Side-chain swaps in a minibinder against a DUF3783 protein

The target is a DUF3783 domain-containing protein from Clostridiaceae.

Target sequence: MNNNKVMLIYGFHIGEIAKLDKLIEAKEIPGYKKISSEMSKMKISSILEGYKFEIYNGNLPKEKLVVFNNFNDVEINVAIKCLKEISKGIIMAVVTPTSIDWTFEYLLEHLIEERQWYKDNNPTK

Starting binder sequence: NPSAAERFARYERATKVEGLSPKKKLRLRSLAFEMSRILAEGMSPENEERFEALLDEYKSLISQ

Here is the predicted structure of the unmutated complex.
């Protein structure tokens, strides 16, 4: 498992990223690495190690995603609060021994299916 | 012998969501979905192994 403390972020606009930069500095939480649809075929492990490929496959869902790597409970709690001040509807997850070997596109699609499964089986209220 | 589905349902019902950290909530949510997909696929020997590993992690998180 990659021991670097970093959150992978996808689908955020430039103004939202600027707000995040200020909150990261003010709250002293670990930083982020931006990911994009061109990285869709990259494994999460490769992204975390700093490898970057341009893969011209830009048809990923337009979602906001944050995946935490090696954050502790306090760091995740603070980061979630910061992210909720910036935007709504963010899909959030942690990197696991299982998901680290997935491609970015598979992870994103998996998390969208998970959200739908909860809507179908555990509707709010 | 309770089925895999019955064992998971027992732990899910016993889970107290209040007081769980956001990190644990994110993981427990994902584990529940993954286990439900395995049950839907059918319980081959390989899937029983996968399911048991996920259930063990689920139990570990709720007992912390």
């Amino acid at each position: 498992m990659n021991n670097n403390k970093v959150m992978l972020i996808y689908g955020f606009h430039i103004g939202e990223i600027a707000k995040l930069d200020k909150l990261i500095e003010a709250k002293e939480i670990p930083g982020y690495k931006k990911i994009s649809s061109e990285m869709s075929k990259m494994k999460i492990s490769s992204i975390l190690e700093g490898y970057k490929f341009e893969i011209y496959n830009g048809n990923l869902p337009k979602e906001k995603l944050v995946v935490f790597n090696n954050f502790n409970d306090v760091e995740i709690n603070v980061a979630i609060k910061c992210l909720k001040e910036i935007s709504k509807g963010i899909i959030m997850a942690v990197v696991t021994p299982t998901s680290i070997d997935w491609t970015f596109e598979y992870l994103l699609e998996h998390l969208i299916e998970e959200r739908q499964w909860y809507k179908d089986n555990n509707p709010t209220k | 012998n309770p089925s895999a589905a019955e064992r998971f349902a027992r732990y899910e019902r016993a889970t107290k969501v209040e007081g769980l950290s956001p990190k644990k909530k994110l993981r427990l949510r994902s584990l529940a979905f993954e286990m439900s997909r395995i049950l839907a696929e059918g319980m081959s020997p390989e899937n029983e192994e996968r399911f048991e590993a996920l259930l063990d992690e689920y139990k570990s998180l709720i007992s912390q």

Every structure and binding effect described here is predicted by computation, and none has been measured.

Problem: The starting binder is the first template. Its Ser30 hydrogen-bonds to target Glu114, and its Arg37 hydrogen-bonds to target His110 and forms a salt bridge with Glu113. Is predicted binding worse or better with S30A and R37K, both in helix 2?

Solution: Better, and this mutant becomes the template. Both new side chains only graze the target, while binder Ala32 gains contact with target Trp117. Smaller residues may let the helix settle differently, though neither swap can be credited alone.

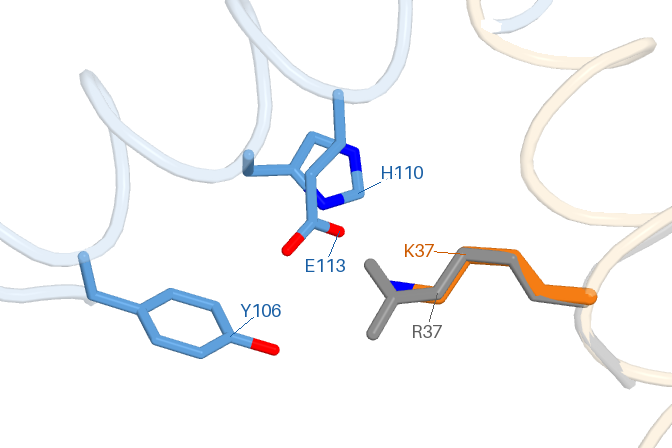
R37K near target Tyr106, His110 and Glu113, with the old side chain gray, the new one orange and target residues blue. In every panel, a dashed line is a polar contact in that particular model; the text goes by what most predictions agree on, which may be fewer bonds.

Problem: Binder Glu12, in helix 1, brushes target Trp117, and binder Val17, in a loop, makes no lasting contact. Is binding gained or reduced with E12F and V17E?

Solution: Predicted binding is greatly reduced, and the template stays. The mutant cannot be placed reliably on the target, so contacts offer no explanation.

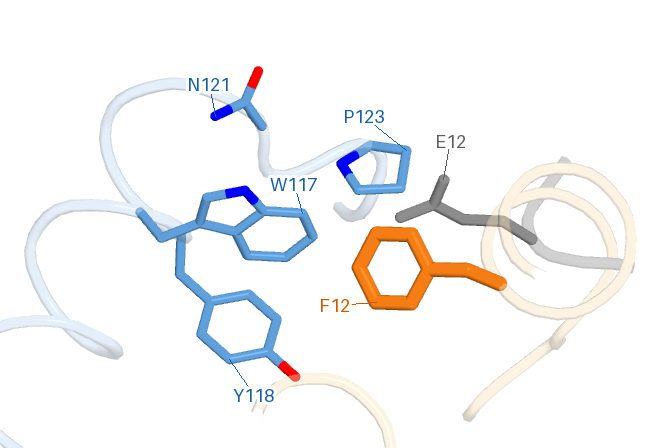
E12F with target Trp117, Tyr118, Asn121 and Pro123.

Problem: Binder Thr15 lies in a loop without consistent target contact. Which direction does binding move when T15V accompanies E12F, at the edge of target Trp117?

Solution: Sharply downward in the prediction, again without a dependable pose, and neither swap is kept. Because E12F has had a partner both times, its own effect is unresolved.

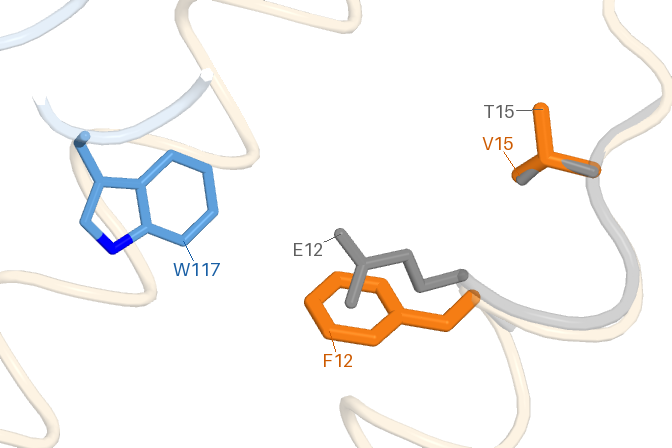
E12F and T15V overlaid on the template's pose, with target Trp117.

Problem: In helix 2, binder Arg29 lies against target Glu114 and Tyr118, with a salt bridge to the first and a backbone hydrogen bond to the second. Binder Ala32 rests on target Trp117. How would R29M and A32Q change the interaction?

Solution: They are predicted to weaken it greatly and are dropped. Met29 keeps the contacts with target Tyr118, and Gln32 hydrogen-bonds to that tyrosine while still meeting Trp117. Neutral methionine cannot form the salt bridge, a likely cost.

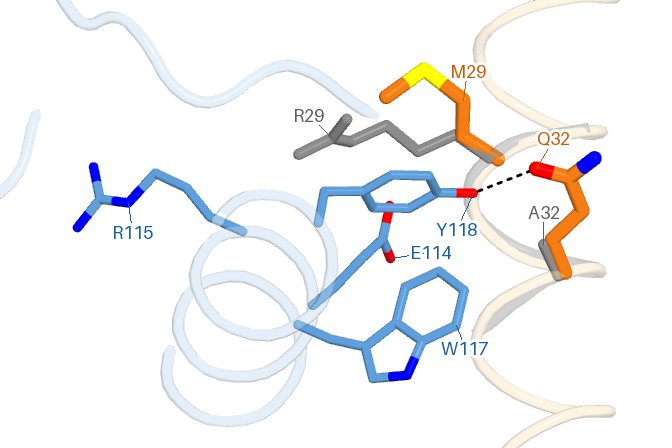
R29M and A32Q with target Glu114, Arg115, Trp117 and Tyr118.

Problem: Binder Glu34, in helix 2, just reaches target His110. Is binding worse or better with E34R?

Solution: Much worse, by prediction, so Glu34 stays. No trustworthy pose emerges, leaving only the inference that a long, positive side chain suits this spot poorly.

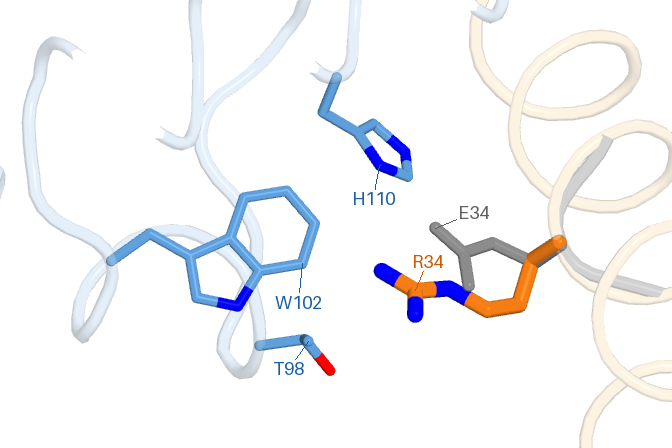
E34R overlaid on the template's pose, with target Thr98, Trp102 and His110.

Problem: In helix 2, binder Leu28 skims target Tyr118, and binder Ala30 skims target Glu114. Is binding gained or reduced with L28Y and A30H?

Solution: Computed binding is heavily reduced, and the template stands. Tyr28 remains peripheral and His30 meets target Trp102, but binder Lys23, Arg29 and Ala32 lose their packing against target Asp73, Glu114 and Trp117, respectively. The added bulk may shift the helix.

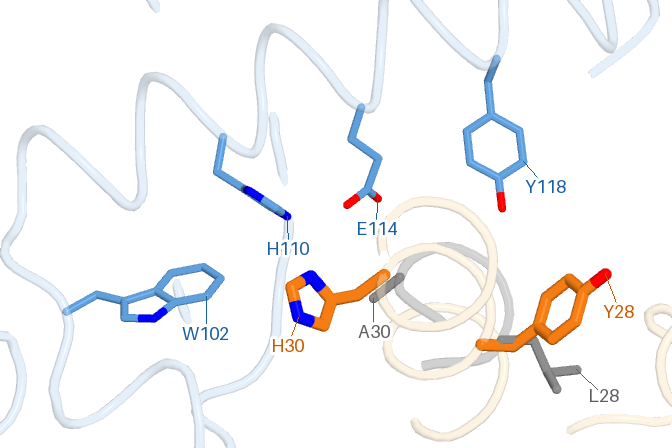
A30H and L28Y with target Trp102, His110, Glu114 and Tyr118.

Problem: Binder Arg29 pairs with target Glu114 and leans on Tyr118. Which direction does binding move with R29S alone?

Solution: Steeply downward in the prediction, with no reliable pose, so Arg29 stays. This single swap shows that the position matters, probably because serine lacks arginine's reach and charge.

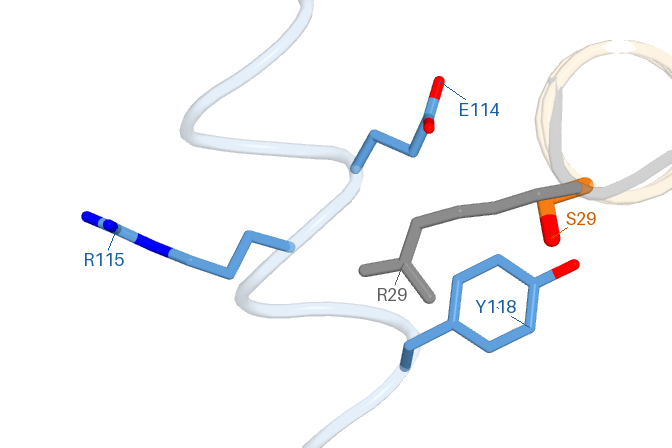
R29S overlaid on the template's pose, with target Glu114, Arg115 and Tyr118.

Problem: Binder Lys23, early in helix 2, hydrogen-bonds to the backbone of target Phe71 and rests against Asp73 and Ile76. Binder Glu12 brushes target Trp117. How would E12F and K23L change the interaction?

Solution: They are expected to strengthen it, and this mutant becomes the template. Binder Phe12 and Phe8 now both lie against target Trp117. Leu23 keeps the packing with target Asp73 and Ile76 and hydrogen-bonds to Asp73 through its own backbone. Nonpolar contact plausibly helps at both sites. E12F is evidently tolerated here, so its earlier losses may reflect the accompanying loop swaps.

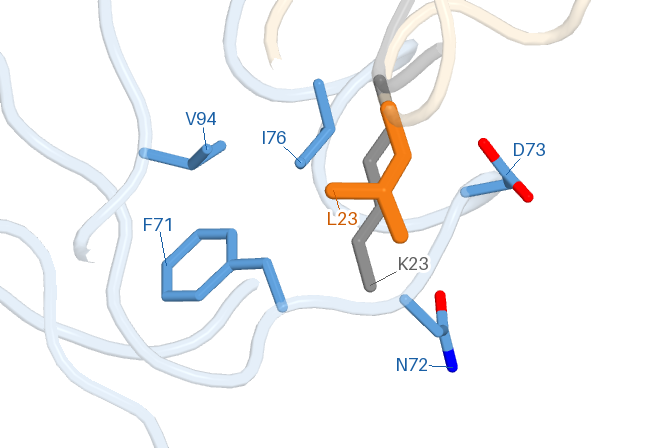
K23L with target Phe71, Asn72, Asp73, Ile76 and Val94.

Problem: In this template, binder Arg29 and Lys37 form salt bridges with target Glu114 and Glu113, respectively. Is binding worse or better with R29W and K37R?

Solution: Predicted binding is far worse, and both swaps are discarded. Trp29 holds on to target Tyr118, but Arg37 only grazes target His110 and Glu113. Both salt bridges disappear, which probably accounts for the decline.

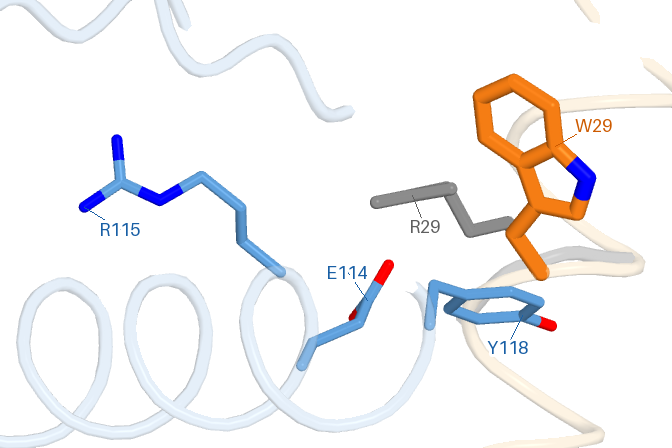
R29W with target Glu114, Arg115 and Tyr118.

Problem: In helix 2, binder Phe33 nestles among target His110, Glu113, Glu114 and Trp117, while binder Ser36 touches and hydrogen-bonds to that tryptophan. Is binding gained or reduced with F33M and S36M?

Solution: It is greatly reduced in the prediction, with no credible pose, and the template holds. Flexible methionine may replace a flat ring poorly or crowd the serine's site, but the two effects cannot be separated.

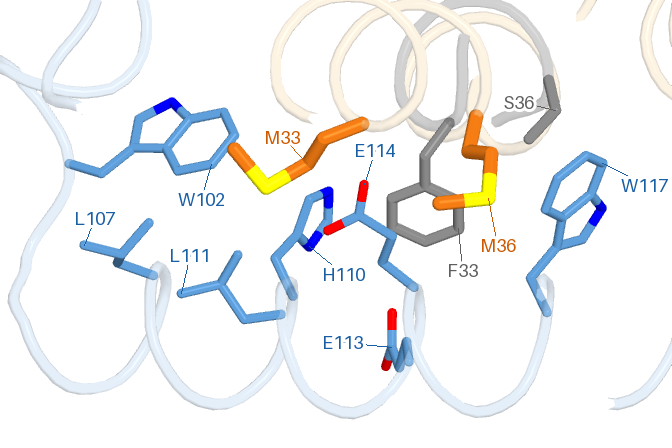
F33M and S36M with target residues including His110, Glu113, Glu114 and Trp117.

Problem: Binder Ala30 makes only glancing contact with target Glu114. Which direction does binding move with A30S, which restores the starting residue?

Solution: Nowhere much; predicted binding stays about flat, and Ala30 is retained. Serine does not recover its hydrogen bond to target Glu114, and binder Arg29 loses its backbone bond to target Tyr118. Either small residue seems acceptable here.

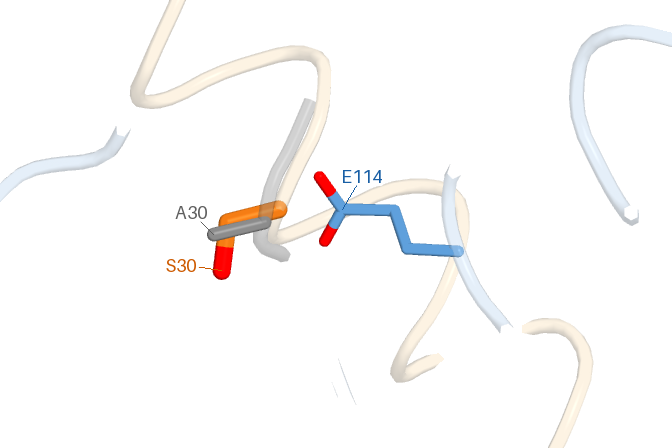
A30S with target Glu114.

Problem: Binder Lys24, in helix 2, scarcely reaches target Asp73. How would K24A change the interaction?

Solution: The prediction is little or no change, and the template keeps Lys24. Alanine is just as marginal to target Asp73, suggesting that this side chain contributes little.

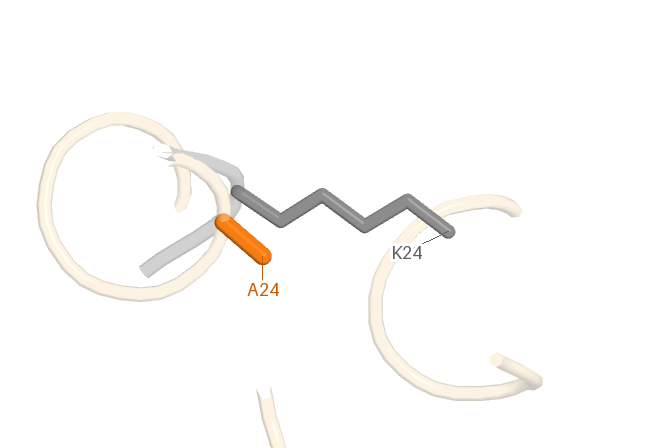
K24A, with no target residue near enough to be drawn.

Problem: Binder Glu34 still sits at the fringe of target His110. Is binding worse or better with E34I?

Solution: Better, as modelled, and this mutant becomes the template. Ile34 settles against target Thr98, although binder Ser36 loses its hydrogen bond to target Trp117. A branched, nonpolar side chain probably suits threonine's methyl group better than charged glutamate or arginine does.

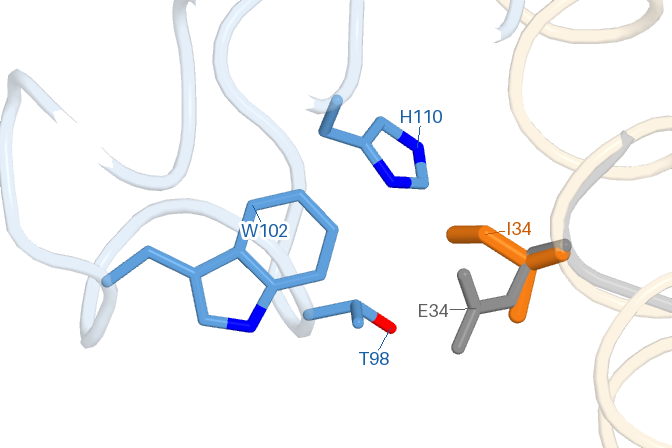
E34I with target Thr98, Trp102 and His110.

Problem: Binder Phe33 is surrounded by target His110, Glu113, Glu114 and Trp117. Is binding gained or reduced with F33W?

Solution: Predicted binding is reduced, so Phe33 stays. Trp33 keeps the same neighbors and adds a hydrogen bond to the backbone of target His110. The contacts do not explain the loss, though the larger ring may fit less comfortably.

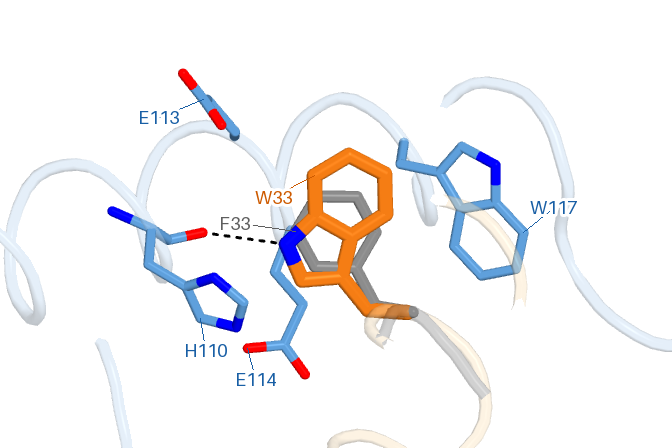
F33W with target His110, Glu113, Glu114 and Trp117.

Problem: Binder Ala32 lies against target Trp117, and binder Lys37 pairs with target Glu113. Which direction does binding move with A32W and K37W?

Solution: Far downward, by prediction, and neither swap is kept. Trp32 contacts target Trp117 and Tyr118, while Trp37 gives up the salt bridge and merely brushes target Tyr106. The lost charge pair, the extra bulk or both may be responsible.

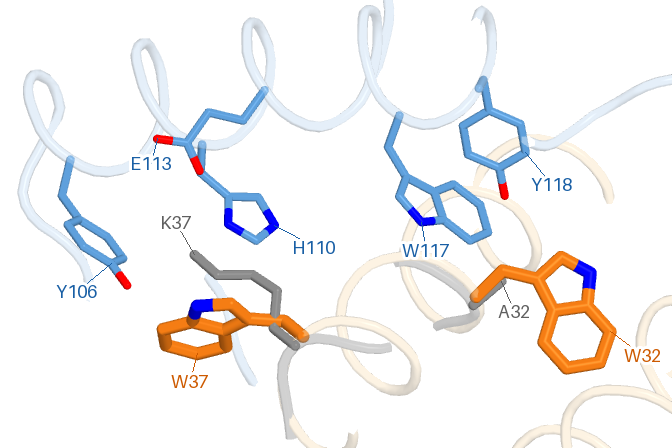
A32W and K37W with target Tyr106, His110, Glu113, Trp117 and Tyr118.

Problem: Binder Ser36 rests on target Trp117, now without a hydrogen bond. How would S36G change the interaction?

Solution: It is expected to weaken it, so Ser36 remains. Gly36 hardly reaches target Trp117, and binder Ile34 loses contact with target Thr98. Glycine offers no side chain for packing and may also loosen the helix.

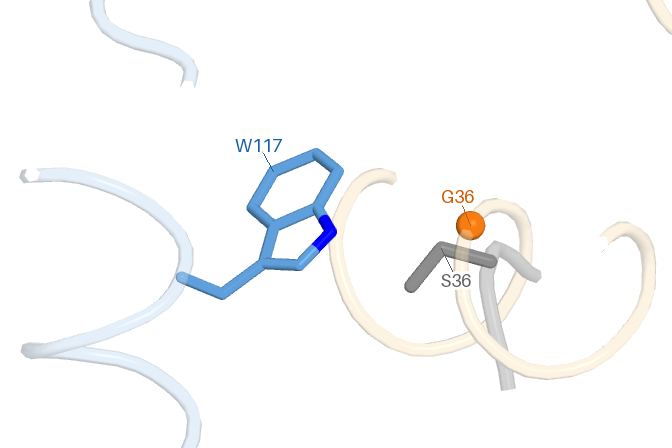
S36G with target Trp117.

Problem: Binder Leu26, in helix 2, sits against target strand residues Phe68, Ala93 and Val94, while binder Arg29 engages target Glu114 and Tyr118. Is binding worse or better with L26G and R29Q?

Solution: Far worse in the prediction, and the template is unchanged. The binder adopts a different pose, with the Gly26 backbone hydrogen-bonded to target Tyr118 and Gln29 against target Trp117. Removing a hydrophobic anchor and a salt bridge together probably unseats it.

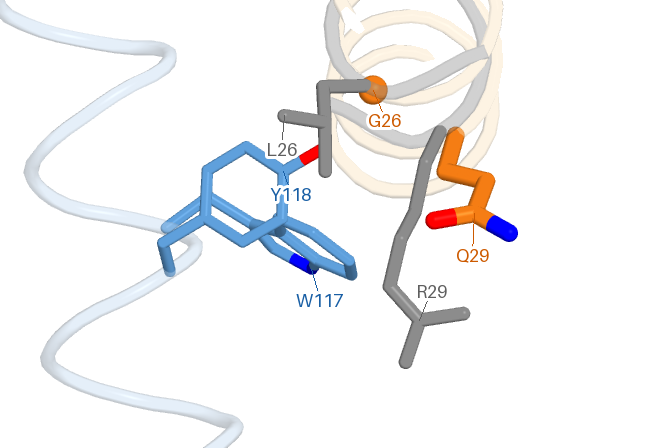
L26G and R29Q with target Trp117 and Tyr118, the template overlaid on the new pose.

The best design overall is the E34I mutant, which carries E12F, K23L, S30A, E34I and R37K. It is predicted to bind far better than the starting binder, and its interface is modelled with confidence.

Final binder sequence: NPSAAERFARYFRATKVEGLSPLKKLRLRALAFIMSKILAEGMSPENEERFEALLDEYKSLISQ

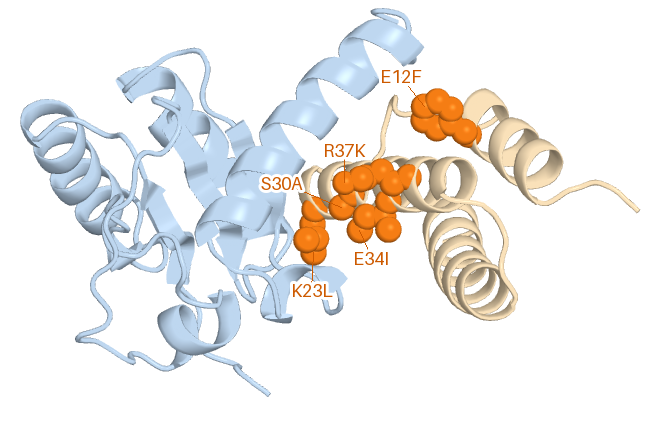
The final complex, with the target pale blue, the binder pale orange and side chains that differ from the start as orange spheres.

The predictions favor a binder whose helix 2 combines well-fitted nonpolar side chains with positive charges facing the target's glutamates. Binder position 29 calls for arginine opposite target Glu114 and Tyr118, since every mutant replacing it fares far worse. Lysine at binder position 37 pairs with target Glu113, and phenylalanine at 33 is preferred to tryptophan against the same target helix.

The favored nonpolar contacts place binder Leu23 by target Ile76, binder Leu26 on target Phe68, Ala93 and Val94, and binder Ile34 on target Thr98, though only the last is tested alone. Target Trp117 is best served by binder Phe8 and Phe12 together with small Ala32 and Ser36. Binder Ser21 and Pro22 meet target Asp73 and Asn77, respectively, but are never varied. Binder position 30 accepts alanine or serine, and position 24 lysine or alanine.

The predictions argue against arginine at binder position 34, glycine at 36 and giving up the salt bridges. Less certainly, because the swaps come in pairs, they also disfavor bulk at 30 and 32, glycine at 26 and the loop swaps T15V and V17E.